# Editing an antibody Fv against a Micrococcales glutaredoxin family protein

The binder covers a surface of a Micrococcales glutaredoxin family protein where a strand leads through a loop bearing two adjacent tryptophans and into an arginine-rich helix. The binder is an antibody Fv, with its heavy chain (HC) mostly over the loop and its light chain (LC) mostly along the helix.

Target sequence: MIDVVMYQRPGCHLCDDARGVLTAVVAEARAAGTAVTVREVDIDQDAALRDRYGELVPVIAVEGDPVCQWWADADRLRRAIDRVAGR

Starting Fv: VH: QVQLVQSGAEVKKPGASVKVSCKASGYTFTNYIIHWVRQAPGQGLEWMGWIFVGRDKTNFAQIFQGRVTLTRDTSISTAYMDLNRLKSDDTAVYYCARTGHSRRSPFPYYMDVWGAGTTVTVSS VL: DIQMTQSPSSLSASVGDRVTITCQASQDVPFRLNWYQQQPGKAPKLLIYDGDRLHTGVPSRFSGSGSGTDFTFTISSLQPEDIGTYYCQQDYSGYTFGGGTKLEIK

In silico complex, binder last:
Amino acid sequence: MIDVVMYQRPGCHLCDDARGVLTAVVAEARAAGTAVTVREVDIDQDAALRDRYGELVPVIAVEGDPVCQWWADADRLRRAIDRVAGR
Amino acid sequence: QVQLVQSGAEVKKPGASVKVSCKASGYTFTNYIIHWVRQAPGQGLEWMGWIFVGRDKTNFAQIFQGRVTLTRDTSISTAYMDLNRLKSDDTAVYYCARTGHSRRSPFPYYMDVWGAGTTVTVSS
Amino acid sequence: DIQMTQSPSSLSASVGDRVTITCQASQDVPFRLNWYQQQPGKAPKLLIYDGDRLHTGVPSRFSGSGSGTDFTFTISSLQPEDIGTYYCQQDYSGYTFGGGTKLEIK
């Protein structure tokens, strides 16, 4: 089960765009048989997360490794998921 | 057409400062990161730092921390690189380069459009 | 800091030859490696990004491969306009260029 986390903030336009890209990539991975979990984390609910990611959101991490910041890239996300899956 | 036009050559003495400009055209300036890279005579490429124009956020290579300042003026679509306390080994061609291209999601990592370079010569 | 070791430092080849340049990272950079061409007197130009992705408008004779620490750049059939210096660059942790490979035409 591959853990994908999007660190985000409510009202963030870049986060909305990134969410669209992430959703499409995850659907593609699941259709190919990859077991993926996706979580969104509101960084404003945690002072440590706000300190770490506040100026970087959206941040998308695959198994804890940040792959994208500010922008989502479908190809990079796909490749990061595939690498963890051993593909 | 995407272009980055840099200011002209500079000759400086050791201890002085230099400010190089990089004027962008053909795209939405505030959506992208501008990198600064230099190349000493006969040498390879050396990354100096970047500025995310829209958020006025910067990041620098450690060896330039405290000597380089990156700024921008969005009203004239121009990025600036200031390097102070110049030494003779700062003699180089200084390039600005834009991150990768996307209408909604510029990539902050690779550099797809480059300026022609600005030669800075530091000599006594 | 991730060090990039590029080989060879220079080479000379004939038009039509297959040319191969390698780049080795001091630590894992997954697929985060780019290739630039710098023709004499000009600014660098992006050819390949993310290991093997061809940048828009770049001829298909250019290609990249590899992942992790070992990367290869290939020109399948060398053309006269391919003269210049080629640089690899990782963007996984910081921004580090290789030392360059100067390519000359016989």

Numbering is sequential along each chain, and binder residues carry an HC or LC label. Every structure and binding effect here is computed, not measured. Each trial edits the reference, meaning the best design so far.

## Trial 1

The edits are LC aspartate 28 to tyrosine and LC arginine 32 to tryptophan. The aspartate forms a salt bridge with target Arg83, and the arginine lies against target Arg76 despite their like charges. Scored against the target, the variant shows about the same predicted affinity, so the reference stands.

LC Tyr28 hydrogen-bonds to target Asp65, and LC Trp32 rests on target Val67 and Arg76. These gains may only offset the salt bridges lost at target Arg83 and, farther off, Glu55.

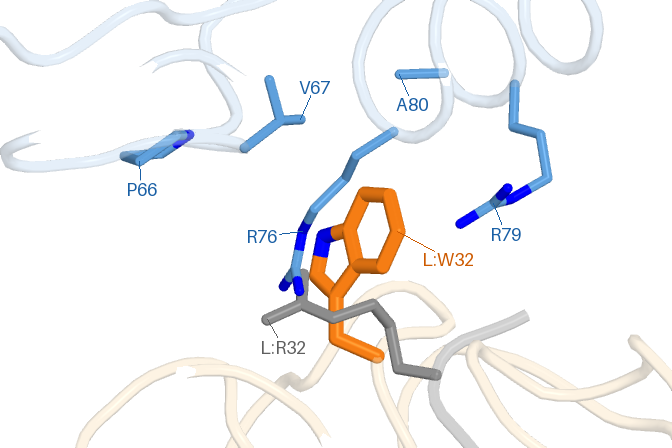
LC arginine 32 to tryptophan near target Val67 and Arg76, with the old side chain gray, the new one orange and target residues blue. These views use one predicted model apiece and draw its polar contacts as dashes; only those that persist from model to model count as bonds in the text.

## Trial 2

The edit is HC phenylalanine 52 to leucine, replacing a CDR-H2 ring that sits on target Trp70 and Trp71. It seems to leave predicted affinity intact and is not kept.

Leucine still reaches both tryptophans, which suggests that hydrophobic coverage matters more here than an aromatic ring.

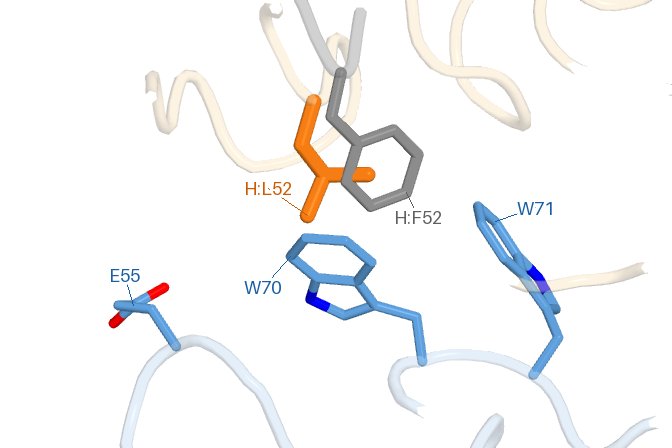
HC phenylalanine 52 to leucine, with target Glu55, Trp70 and Trp71.

## Trial 3

HC asparagine 31 to aspartate comes with HC lysine 57 to valine. The asparagine has no lasting contact, while the lysine lies along target Glu55 and forms a salt bridge to it. By prediction, the pair likely makes the Fv a tighter binder, and this becomes the reference.

HC Asp31 grazes target Trp71, HC Val57 stays against Glu55 without the charge pairing, and LC Tyr92 settles onto target Asp65. The salt bridge appears dispensable, though neither edit can be credited alone.

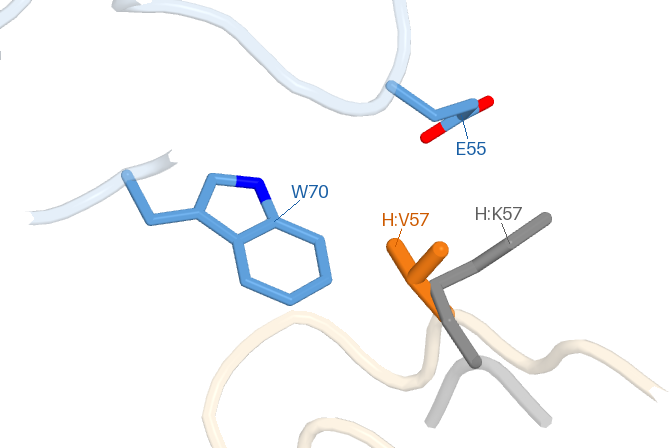
HC lysine 57 to valine, with target Glu55 and Trp70.

## Trial 4

HC valine 57 to isoleucine adds a carbon to the side chain touching target Glu55. In the calculation, this appears to compromise binding, so valine stays.

Isoleucine meets target Trp70 instead, and HC Arg55 loses its hydrogen bond to the backbone of the target's own Val57. The larger branched side chain may fit this spot less well.

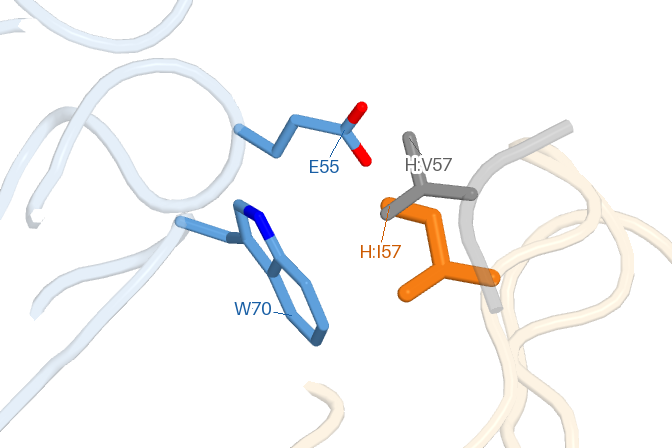
HC valine 57 to isoleucine, with target Glu55 and Trp70.

## Trial 5

HC phenylalanine 52 to arginine replaces the ring on target Trp70 and Trp71. Under this edit, predicted affinity goes down sharply, and the reference stands.

Arginine keeps only Trp70, and the HC Arg55 hydrogen bond again disappears. Given the leucine result, the likely cost is losing Trp71 while placing a charge in a hydrophobic contact.

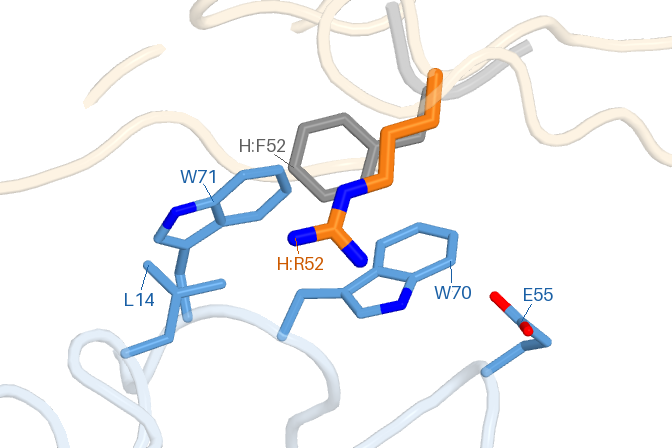
HC phenylalanine 52 to arginine, with target Leu14, Glu55, Trp70 and Trp71.

## Trial 6

The edits are LC phenylalanine 31 to tyrosine and LC arginine 53 to tryptophan. The phenylalanine rests on target Arg76 and Arg79, while the arginine pairs with target Asp75 and leans on Arg79. The variant shows a large loss in predicted affinity and is dropped.

The complex cannot be modelled reliably, so contacts offer no explanation. A buried hydroxyl and a forfeited salt bridge are both possible causes.

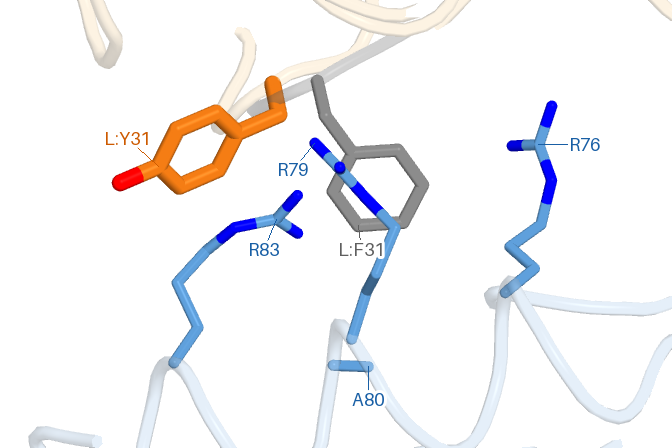
LC phenylalanine 31 to tyrosine, with target Arg76, Arg79, Ala80 and Arg83.

## Trial 7

HC isoleucine 33 to phenylalanine accompanies LC aspartate 28 to phenylalanine. The isoleucine touches target Trp70, and the aspartate pairs with target Arg83. The edits seem to diminish predicted affinity greatly, and neither is kept.

No dependable binding arrangement emerges. Since LC position 28 accepts a ring in trial 1, crowding at HC position 33 is the likelier cause, though it is not tested alone.

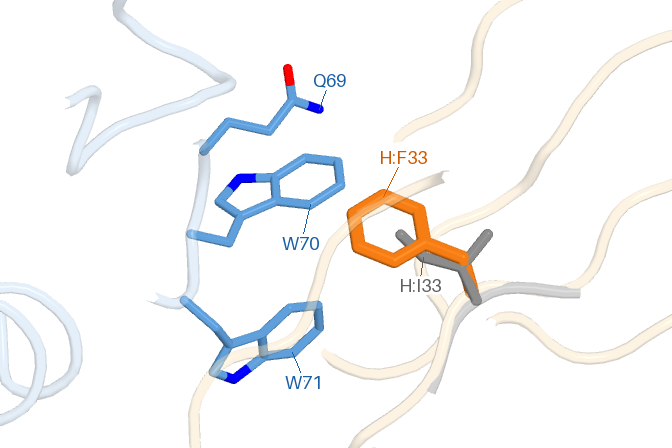
HC isoleucine 33 to phenylalanine, overlaid on the earlier design's pose, with target Gln69, Trp70 and Trp71.

## Trial 8

HC proline 108 to glycine removes a CDR-H3 ring lying against target Gln69 and Trp70. As modelled, this likely makes the Fv a looser binder than the reference, so proline stays.

Glycine holds no persistent contact. Having no side chain, it probably both gives up packing and loosens the loop.

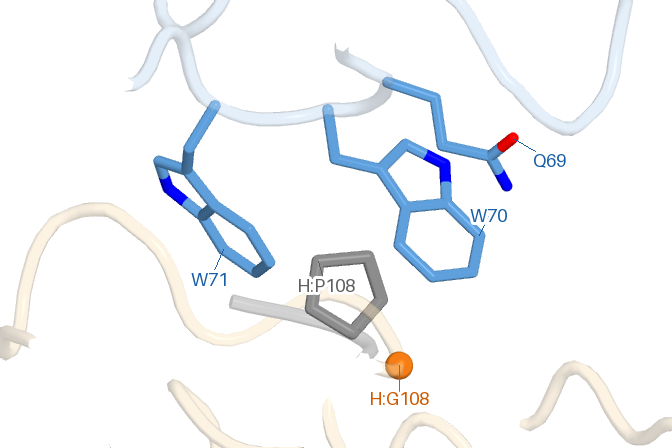
HC proline 108 to glycine, with target Gln69, Trp70 and Trp71.

## Trial 9

The edits are HC aspartate 31 to glycine and LC arginine 32 to phenylalanine. The aspartate brushes target Trp71, and the arginine lies against target Arg76. In the prediction, the pair appears to compromise binding severely and is discarded.

LC Phe32 meets target Val67 and Arg76, while HC Gly31 makes no stable contact. The Fv shifts, taking HC Ile33 and HC Phe52 off target Trp70. That displacement plausibly explains the loss, but either edit could drive it.

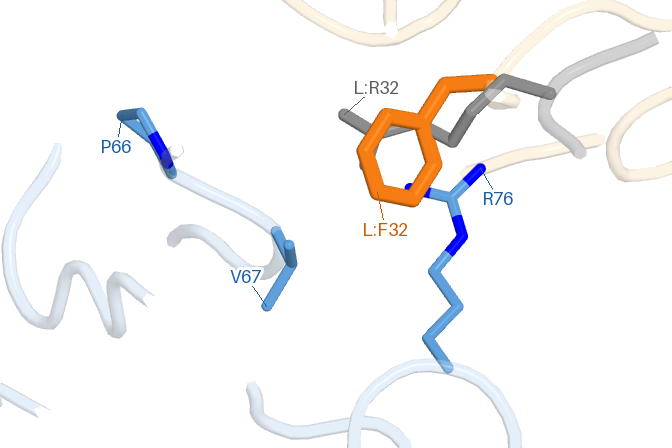
LC arginine 32 to phenylalanine, with target Pro66, Val67 and Arg76.

## Trial 10

HC phenylalanine 52 to methionine comes with HC serine 105 to valine. The ring covers target Trp70 and Trp71, and the serine skims target Trp71 and Ala72. Under these edits, computed affinity goes down steeply, and the reference stands.

HC Met52 retains only Trp70, HC Val105 just reaches Trp71, and the HC Arg55 hydrogen bond is lost. As in trial 5, uncovering Trp71 may be costly, although valine could contribute.

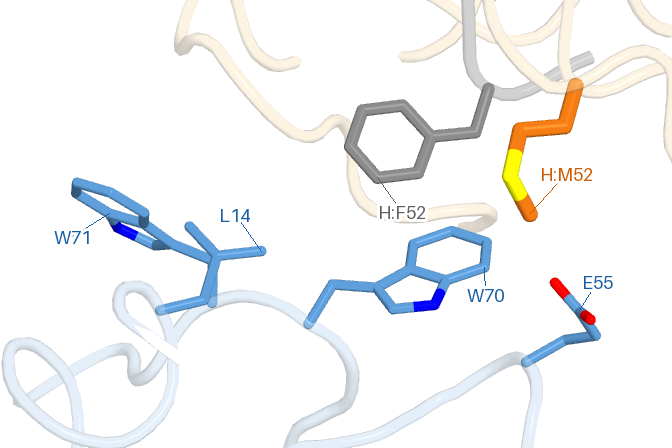
HC phenylalanine 52 to methionine, with target Leu14, Glu55, Trp70 and Trp71.

## Trial 11

The edits, both in CDR-H3, are HC arginine 103 to glutamate and HC phenylalanine 107 to serine. The arginine has no regular partner, and the phenylalanine grazes target Trp71 and Asp73. Scored against the target, the variant shows a predicted gain in affinity and becomes the reference.

HC Glu103 also lacks a partner, and HC Ser107 only brushes Asp73, so contacts do not explain the gain. A less positive loop might better suit the nearby arginine-rich helix.

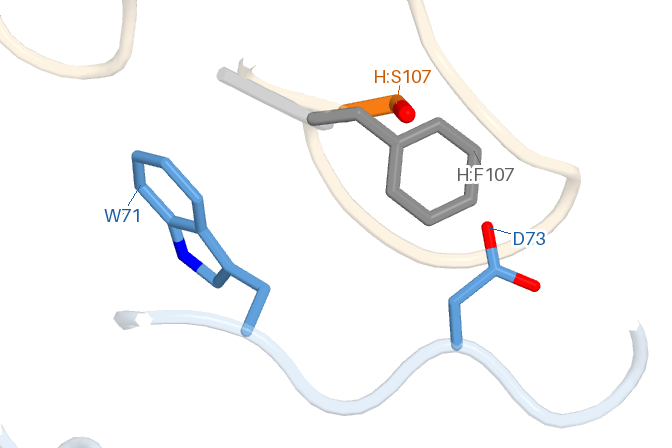
HC phenylalanine 107 to serine, with target Trp71 and Asp73.

## Trial 12

HC aspartate 31 to methionine accompanies LC aspartate 50 to threonine. The HC aspartate skims target Trp71. The LC aspartate sits against target Arg76 in a salt bridge, lies near target Asp75 and makes a backbone hydrogen bond to target Arg79. The edits seem to diminish predicted affinity and are not kept.

HC Met31 remains peripheral, and LC Thr50 keeps only the backbone bond. Target Arg76 loses this salt bridge and its contact with LC Phe31, which probably outweighs a new hydrogen bond from HC Ser107 to target Asp73.

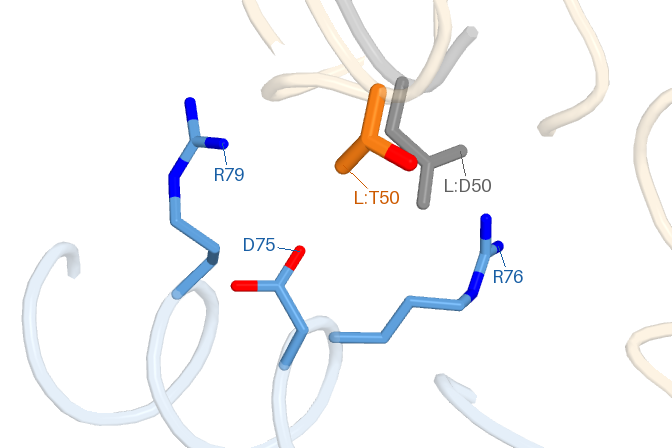
LC aspartate 50 to threonine, with target Asp75, Arg76 and Arg79.

## Trial 13

The edits are HC serine 105 to leucine and LC aspartate 52 to phenylalanine. The serine rests on target Trp71, and the aspartate forms a salt bridge with target Arg79. By prediction, they likely make the Fv a far looser binder, and the reference stands.

The variant's placement is too uncertain to read contacts from. Added bulk beside Trp71, removal of the charge facing Arg79, or both could be responsible.

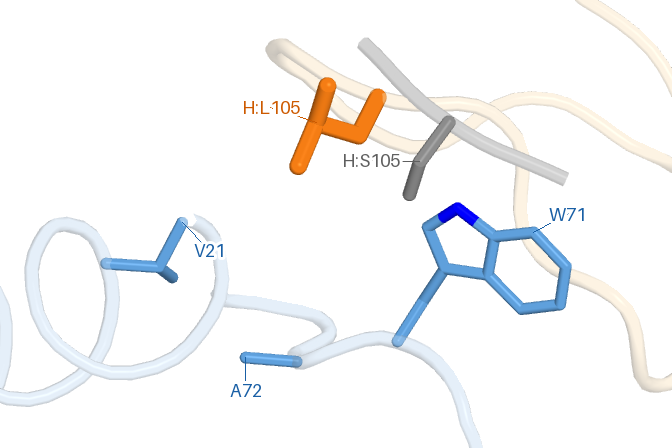
HC serine 105 to leucine, with target Val21, Trp71 and Ala72.

## Trial 14

HC valine 57 to alanine comes with HC proline 108 to alanine. The valine touches target Glu55, and the proline now lies on target Trp70 and Trp71. In the calculation, the pair appears neutral for binding and is not carried forward.

HC Ala57 still meets Glu55, while HC Ala108 only grazes target Asp73. New contacts from HC Trp50 to target Leu56 and from HC Phe52 to target Leu14 may compensate. Alanine may also restrain the loop better than glycine.

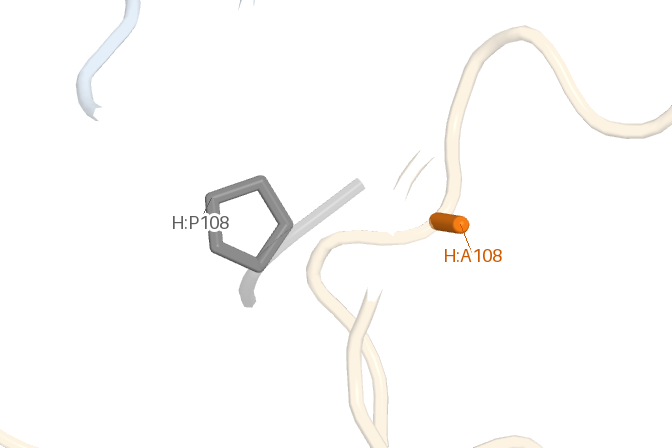
HC proline 108 to alanine, with the old binder overlaid on the new pose and no target residue near enough to draw.

## Trial 15

LC proline 30 to isoleucine replaces a CDR-L1 residue resting on target Arg83. Under this edit, predicted affinity goes up, and the variant becomes the reference.

Isoleucine spans target Asp65 and Arg83. LC Ser67, in the framework, gains a hydrogen bond to Arg83, LC Tyr92 reaches target Pro66, and HC Trp50 meets target Leu56. Fuller packing likely explains the gain. The HC Arg55 hydrogen bond is lost here too, so it seems inessential.

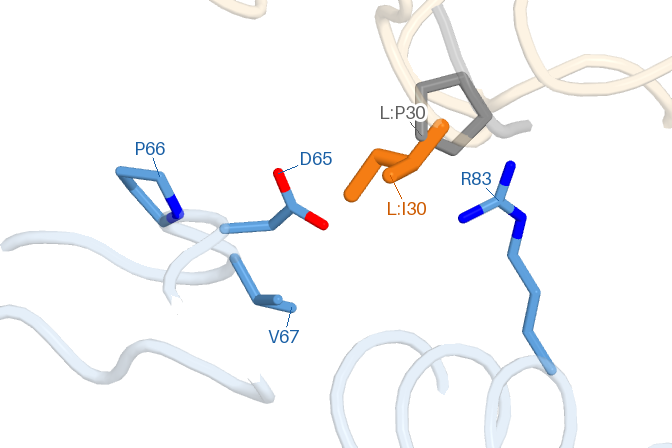
LC proline 30 to isoleucine, with target Asp65, Pro66, Val67 and Arg83.

## Trial 16

The edits are HC histidine 101 to serine and HC serine 102 to glycine. The histidine has no sustained contact, and HC Ser102 brushes target Asp73. They seem to leave predicted affinity intact, and the reference stands.

Neither new residue engages the target consistently, suggesting that these side chains contribute little directly.

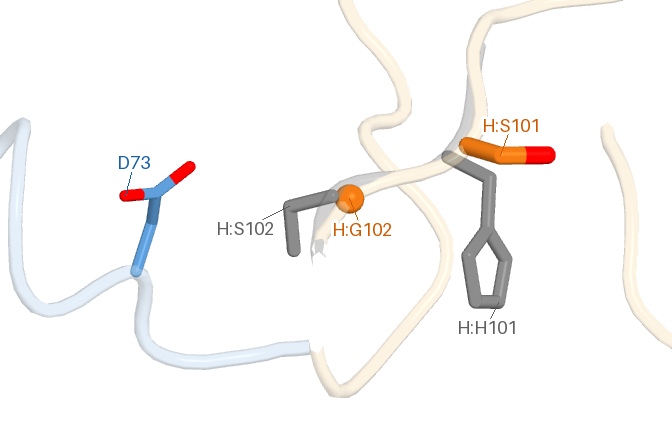
HC histidine 101 to serine and HC serine 102 to glycine, with target Asp73.

## Trial 17

HC tyrosine 109 to phenylalanine accompanies LC aspartate 91 to asparagine. The tyrosine lies on target Gln69 and Arg76 and hydrogen-bonds to the Gln69 backbone, while the aspartate forms a salt bridge with Arg76. As modelled, the pair likely makes the Fv a looser binder and is dropped.

HC Phe109 keeps the packing and adds target Cys68 but lacks the hydrogen bond. LC Asn91 scarcely reaches Arg76, and LC Arg32 no longer lies against it. The missing polar bonds are the probable cost, though their shares cannot be separated.

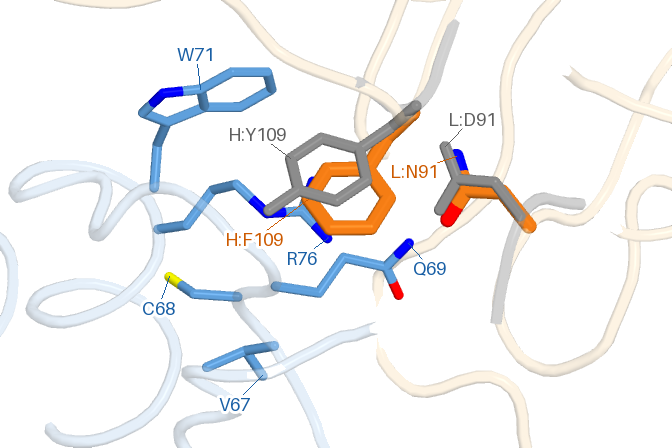
HC tyrosine 109 to phenylalanine and LC aspartate 91 to asparagine, with target Cys68, Gln69 and Arg76.

## The resulting design

The best design is the trial 15 variant, predicted to bind far better than the start. It carries HC asparagine 31 to aspartate, HC lysine 57 to valine, HC arginine 103 to glutamate, HC phenylalanine 107 to serine and LC proline 30 to isoleucine, and its interface is modelled with confidence.

Final Fv: VH: QVQLVQSGAEVKKPGASVKVSCKASGYTFTDYIIHWVRQAPGQGLEWMGWIFVGRDVTNFAQIFQGRVTLTRDTSISTAYMDLNRLKSDDTAVYYCARTGHSERSPSPYYMDVWGAGTTVTVSS VL: DIQMTQSPSSLSASVGDRVTITCQASQDVIFRLNWYQQQPGKAPKLLIYDGDRLHTGVPSRFSGSGSGTDFTFTISSLQPEDIGTYYCQQDYSGYTFGGGTKLEIK

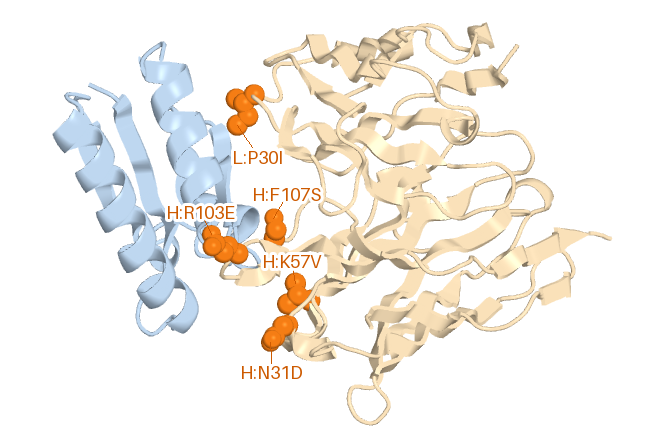
The whole final complex, with the target pale blue, the binder pale orange and side chains that differ from the start as orange spheres.

## What this target wants

The predictions favor a close-fitting hydrophobic cover over target Trp70 and Trp71, supplied by HC Ile33, Trp50, Phe52, Pro106 and Pro108. HC position 52 does best with a nonpolar side chain that reaches both tryptophans, such as phenylalanine or leucine. Arginine there, glycine at HC 108 and isoleucine in place of the compact HC Val57 are each disfavored. Extra bulk at HC 33 or 105 also looks risky, although that evidence comes from paired edits.

Along the helix, the predictions favor acidic partners for the target's arginines: LC Asp50 and Asp91 for Arg76, and LC Asp52 for Arg79. They also favor keeping LC Phe31 against those arginines, LC Arg53 opposite target Asp75, and the HC Tyr109 hydroxyl on the target backbone. Every variant that alters one of these fares worse, though always alongside a second edit. The salt bridges to target Glu55 and Arg83 appear more negotiable, and at the edge between target Asp65 and Arg83, the predictions favor the longer nonpolar reach of isoleucine over proline at LC 30.